The starting design is an antibody Fv modelled against a cysteine-rich VLP domain-containing protein from Clostridia.

Target: MLKITPKQRTKINALVRRACCNCYKGNCLLLDDGEETKCVQLISRYGIYCNYFLKAVLPAEKELYAEILKQNGVIG

Starting design: VH: QVQLQQWGAGLLKPSETLSLTCAVYGGSFRSYAWSWIRQPPGKGLEWIGEIVSSGTAIYNPSLKSRVTMSVDTSKNQFSLKVSSVTAADTAVYFCARRHRDYGGFDVWGKGTTVTVSS VL: QSVLTQPPSASGTPGQRVSISCSGSSSNIRHSDVWWYQQLPGTAPKLLIFGNNKRPSGVPDRFSGSKSGTSASLAISGLRSEDEADYYCAAHDYILVAEVFGTGTKVTVL

Numbering is sequential along each chain. Binder residues carry HC (heavy chain) or LC (light chain), and unlabelled residues are the target's. All structures and outcomes here are model predictions, untested by experiment.

The HC loops lie along the target's Leu29 to Asp33 loop and helical Tyr52, while the LC loops cover Leu2, Leu54, Pro59 and the C-terminal tail. Both chains meet Lys55, which forms a salt bridge with LC Glu99. Each mutant is built on and compared with the template, the best design so far.

## Mutant 1

Judged against the template, HC S31G/LC H92D has a looser predicted hold. The pose changes: HC Gly31 loses serine's hydrogen bond to the Asp32 backbone, and LC Asp92 meets Arg45 and Tyr46, whereas histidine lay against Lys55.

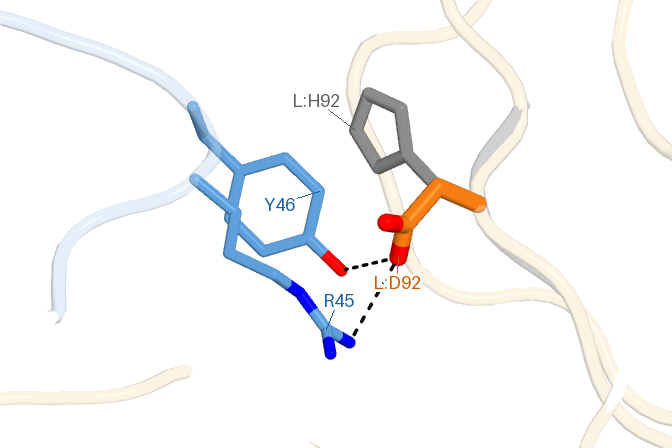
LC H92D near target Arg45 and Tyr46 (blue), with the old binder overlaid on the new pose, the old side chain gray and the new orange. Throughout, dashed lines are the polar contacts of just the one model drawn; only those that persist from model to model count as bonds in the text.

## Mutant 2

HC R98S/LC S27T appears highly detrimental to predicted binding. Removing HC Arg98 might be expected to relieve repulsion with Lys55, and LC Ser27 only grazes Val74. Yet no reliable pose emerges, which these contacts do not explain.

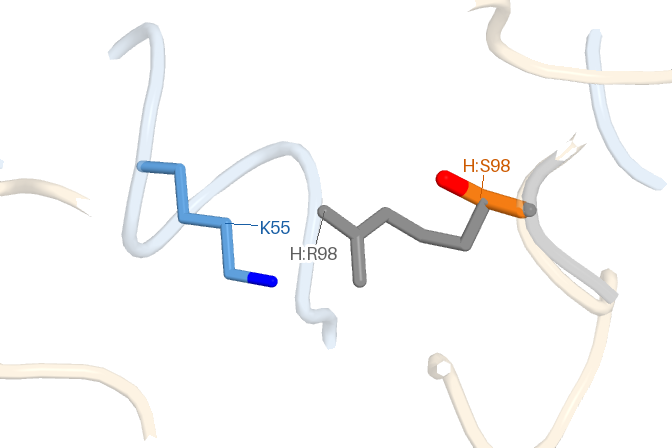
HC R98S on the template's pose, near target Lys55.

## Mutant 3

For HC T56W/LC E99Y, the computed call is much worse. The complex has no dependable arrangement. Tyrosine cannot replace the charge that LC Glu99 offers Lys55, and tryptophan may crowd Cys21 and Tyr52.

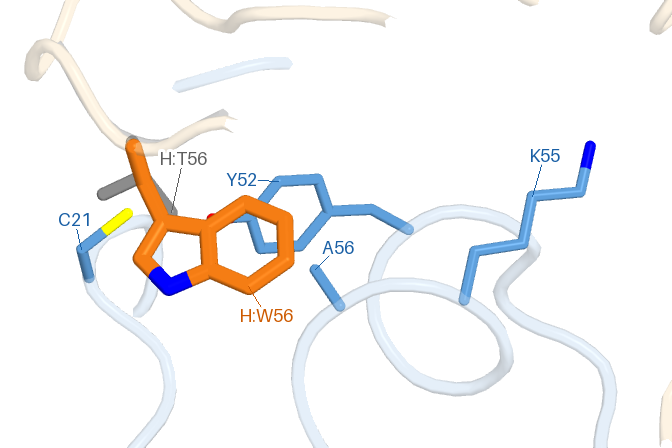
HC T56W on the template's pose, near target Cys21 and Tyr52.

## Mutant 4

With HC S54E/LC S26D built in, the target is expected to find the binder a far looser partner. The serines skim Cys21 and Gly73 to Val74, respectively. Acids may be costly to desolvate there, but there is no trustworthy pose to check.

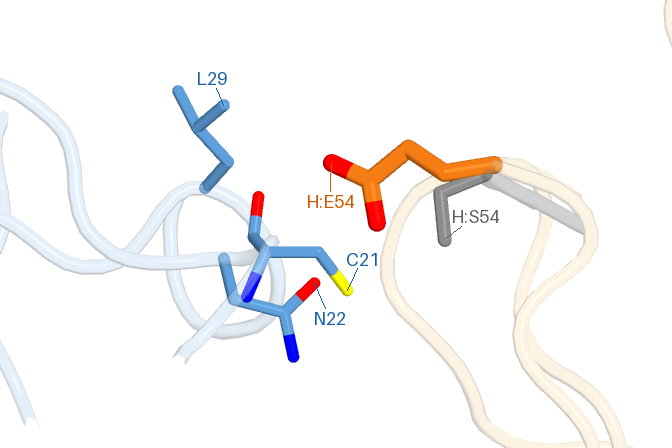
HC S54E on the template's pose, near target Cys21 and Asn22.

## Mutant 5

The modelled interaction of HC A33F/D101L gains strength, and this becomes the template. Where alanine hardly reached Leu30, HC Phe33 rests against Leu30 and Tyr52, plausibly filling a hydrophobic gap. HC position 101 has no steady contact before or after, though shedding its charge could contribute. Elsewhere, HC Glu50 gains a salt bridge to Lys55.

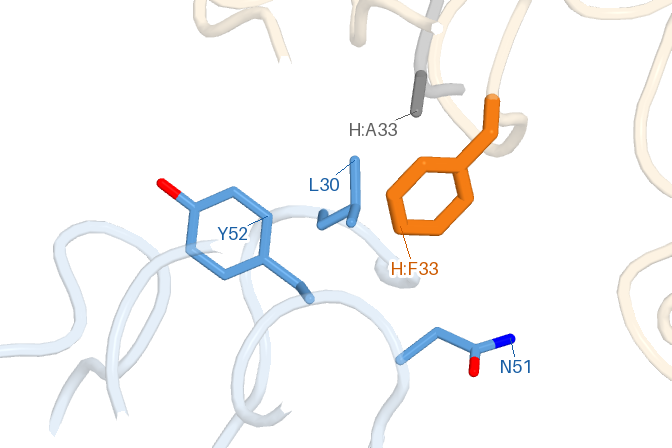
HC A33F with target Leu30, Asn51 and Tyr52.

## Mutant 6

HC R100L/LC Y94L pushes predicted binding upward, and both edits carry forward. HC Leu100 trades a salt bridge with Asp33 for packing against Leu30, Leu31 and Tyr52, plus a backbone hydrogen bond to Asn51. HC Leu101 now reaches Leu31, suggesting that this patch suits nonpolar side chains. LC Leu94 keeps tyrosine's partners and adds Leu69 and Val74.

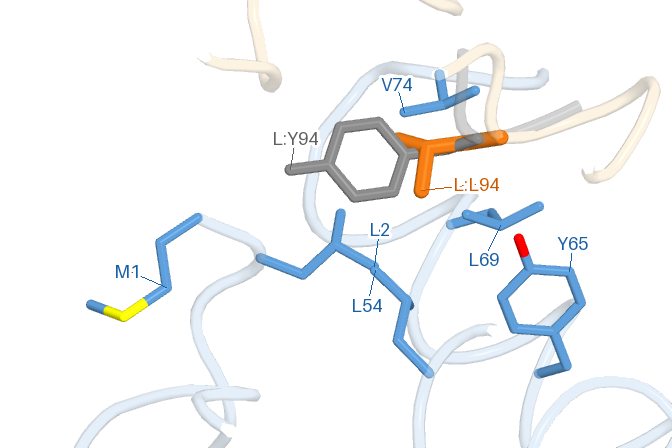
LC Y94L with target Leu2, Leu54, Leu69 and Val74.

## Mutant 7

Against the template, the computed hold of HC R98G/LC H92Q is looser. LC Gln92 still touches Lys55, and HC Gly98 removes a like charge near it. HC Arg98 may support its loop's shape, although neither of its replacements is tested alone.

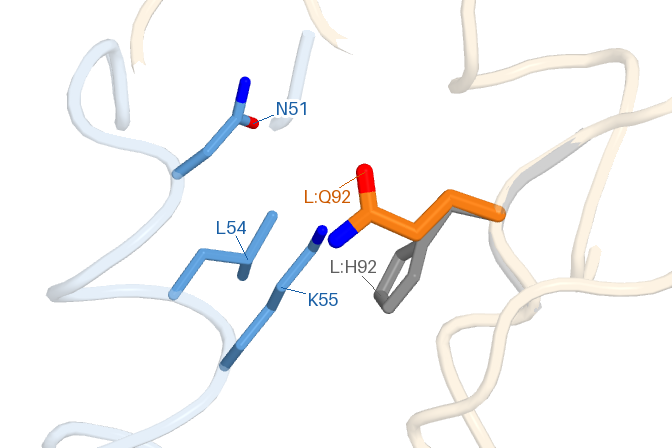
LC H92Q with target Asn51, Leu54 and Lys55.

## Mutant 8

HC V52M/LC E99W looks severely detrimental in the model. No credible pose remains. Tryptophan removes an acid that pairs with Lys55, while methionine lengthens a side chain already seated against Leu30 and Tyr52.

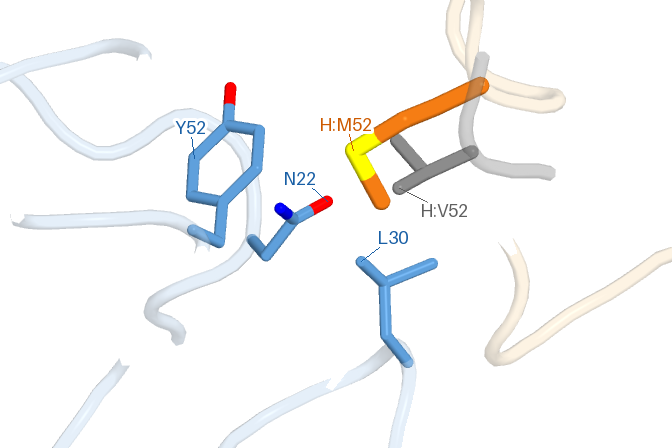
HC V52M with target Asn22, Leu30 and Tyr52.

## Mutant 9

The predicted call on HC V52M/LC V97L is worse. HC Met52 retains Leu30 and Tyr52, but HC Ser28 and HC Ser31 lose hydrogen bonds to Asp33 and Leu30, perhaps displaced by added bulk. LC Leu97 keeps Pro59 and swaps Lys55 for Tyr65.

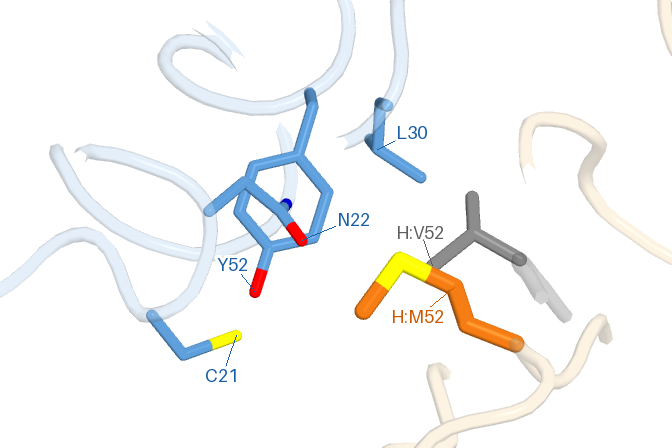
HC V52M with target Cys21, Asn22, Leu30 and Tyr52.

## Mutant 10

Given LC L94V/E99W, the target should find a much looser partner, by prediction. The binder cannot be placed with confidence. The acid facing Lys55 is gone again, and valine may fall short of the hydrophobic patch around Leu2 and Leu54.

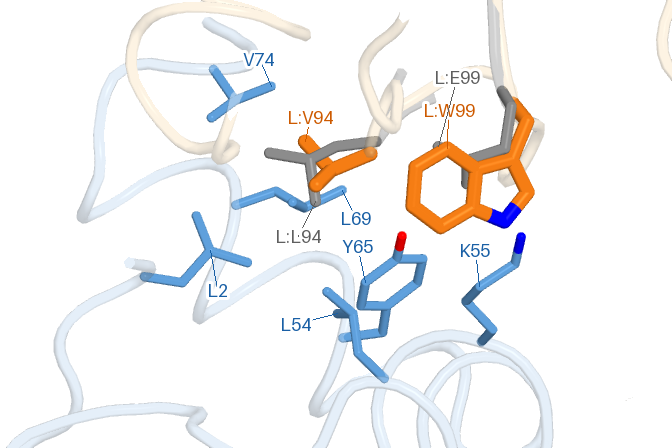
LC L94V/E99W with target Leu2, Leu54 and Lys55.

## Mutant 11

The interaction made by HC F33D/L100F loses a great deal of computed strength. HC Asp33 gives up the ring's packing against Asn51 and Tyr52, and HC Phe100 holds none of leucine's contacts steadily. Charge and a bulky ring may each be a poor fit at their respective sites.

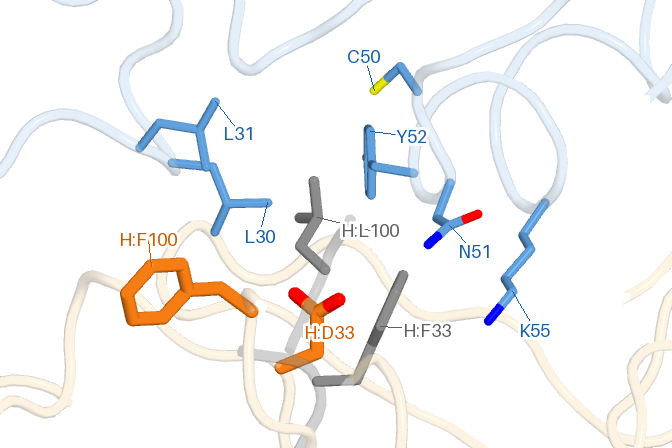
HC F33D/L100F with target Leu30, Leu31, Asn51 and Tyr52.

## Mutant 12

HC S54R/LC L94Y moves modelled binding upward and becomes the template. HC Arg54 keeps serine's hydrogen bond to Asn22, adds one to the Cys21 backbone, and lays its long side chain along Leu29 and Leu30. The restored LC Tyr94 gives up Leu69 and Val74, so arginine seems the likelier contributor, though it is not isolated.

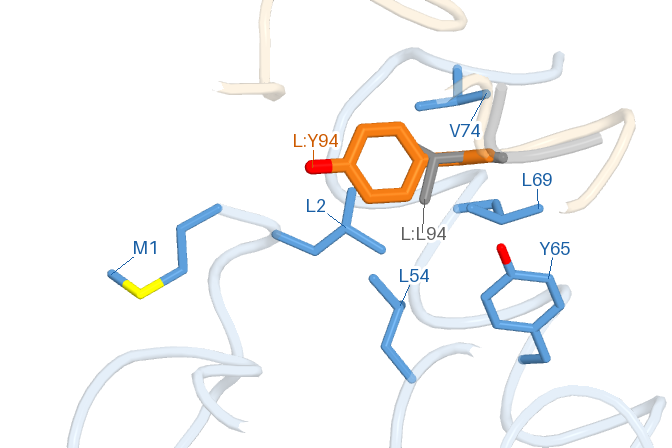
LC L94Y with target Leu2, Leu54 and Tyr65.

## Mutant 13

Relative to the template, HC R30L/LC E99R has a far looser predicted hold. HC Leu30 cannot make arginine's hydrogen bond to the Asp32 backbone. LC Arg99 puts a positive charge beside Lys55, presumably turning attraction into repulsion.

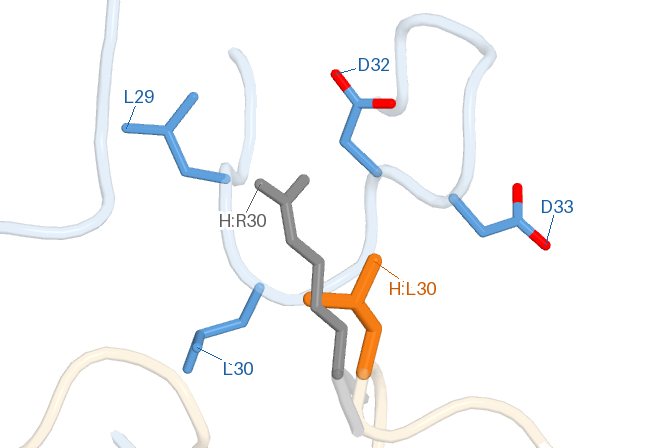
HC R30L with target Leu29, Leu30, Asp32 and Asp33.

## Mutant 14

HC S28R/T56R appears inconsequential for computed binding, so the template stays. HC Arg28 forms a salt bridge with Asp33, already serine's partner, and HC Arg56 hydrogen-bonds to the Ala56 backbone instead of Tyr52. The new contacts may simply substitute for the old.

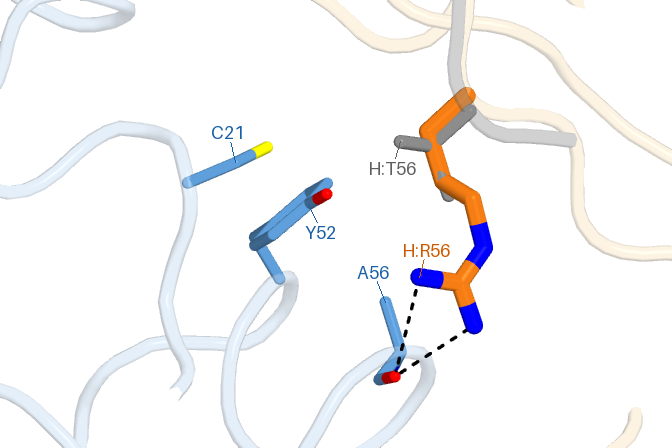
HC T56R with target Cys21, Tyr52 and Ala56.

## Mutant 15

For HC R54N/L100I, the modelled call is no real difference, and neither edit is kept. HC Ile100 preserves leucine's contacts with Leu30 and Asn51. HC Asn54 hydrogen-bonds to Asn22 and Tyr52, possibly offsetting the loss of arginine's packing.

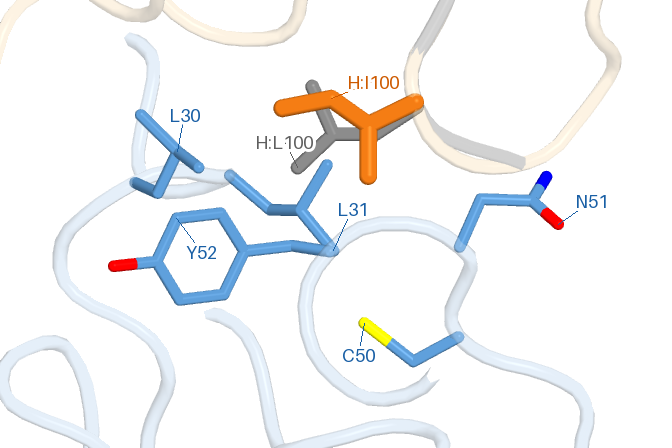
HC L100I with target Leu30, Leu31 and Asn51.

## Mutant 16

If HC V52M/R54F is introduced, the target is predicted to find a looser partner. HC Phe54 still covers Leu29 and Leu30 but cannot hydrogen-bond to Cys21 or Asn22. HC Met52 keeps valine's partners, yet may share responsibility, since every mutant carrying it ranks lower.

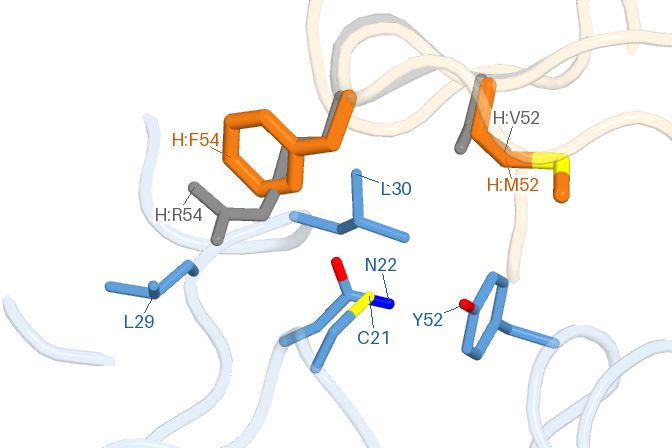
HC V52M/R54F with target Cys21, Asn22, Leu30 and Tyr52.

## Mutant 17

The computed interaction of LC H92D/Y94L loses strength against the template. LC Asp92 replaces histidine's packing against Lys55 with a salt bridge, and LC Leu94 adds Val74, so the contacts offer no clear explanation. Burying another acid may cost more than it returns.

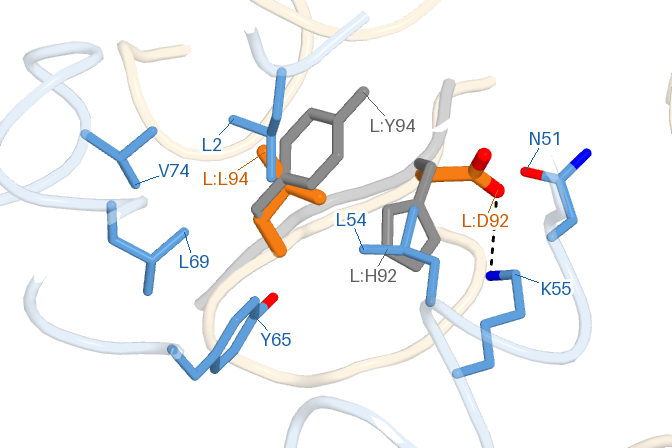
LC H92D/Y94L with target Leu54, Lys55, Tyr65 and Val74.

## What the target wants

The best design is mutant 12, predicted to bind far better than the start. It carries HC A33F/S54R/R100L/D101L and the original LC.

Final design: VH: QVQLQQWGAGLLKPSETLSLTCAVYGGSFRSYFWSWIRQPPGKGLEWIGEIVSRGTAIYNPSLKSRVTMSVDTSKNQFSLKVSSVTAADTAVYFCARRHLLYGGFDVWGKGTTVTVSS VL: QSVLTQPPSASGTPGQRVSISCSGSSSNIRHSDVWWYQQLPGTAPKLLIFGNNKRPSGVPDRFSGSKSGTSASLAISGLRSEDEADYYCAAHDYILVAEVFGTGTKVTVL

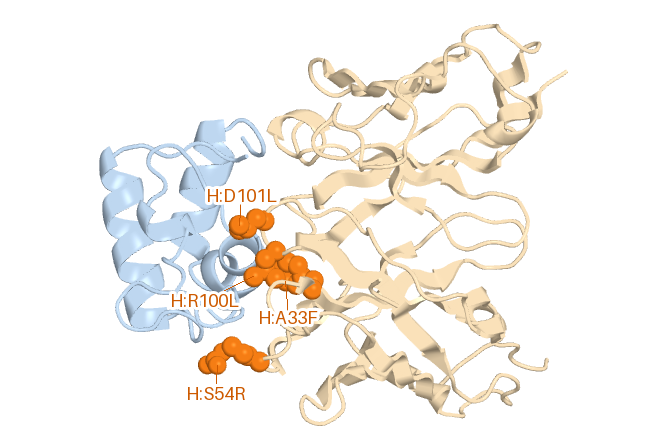
The final complex, with the target pale blue, the binder pale orange and side chains that differ from the start as orange spheres.

Because edits come in pairs, preferences at single positions are inferences. The predictions favor fitted hydrophobic cover over Leu30, Leu31 and Tyr52: an aromatic ring at HC 33, compact valine at HC 52, leucine or isoleucine at HC 100, and leucine at HC 101. At HC 54 they favor a hydrogen-bond donor for Asn22, such as arginine or asparagine.

Around Lys55, they favor the acids HC Glu50 and LC Glu99, with LC His92 and HC Arg98 left in place. LC His31, LC Tyr94 and LC Ile95 hold the target's terminal segments, and leucine at LC 94 shows no consistent advantage.

The clearest thing to avoid is replacing LC Glu99, which always accompanies a large predicted loss. Mutants with acids at HC 33, HC 54 or LC 92, methionine at HC 52, or phenylalanine at HC 54 or HC 100 are also disfavored.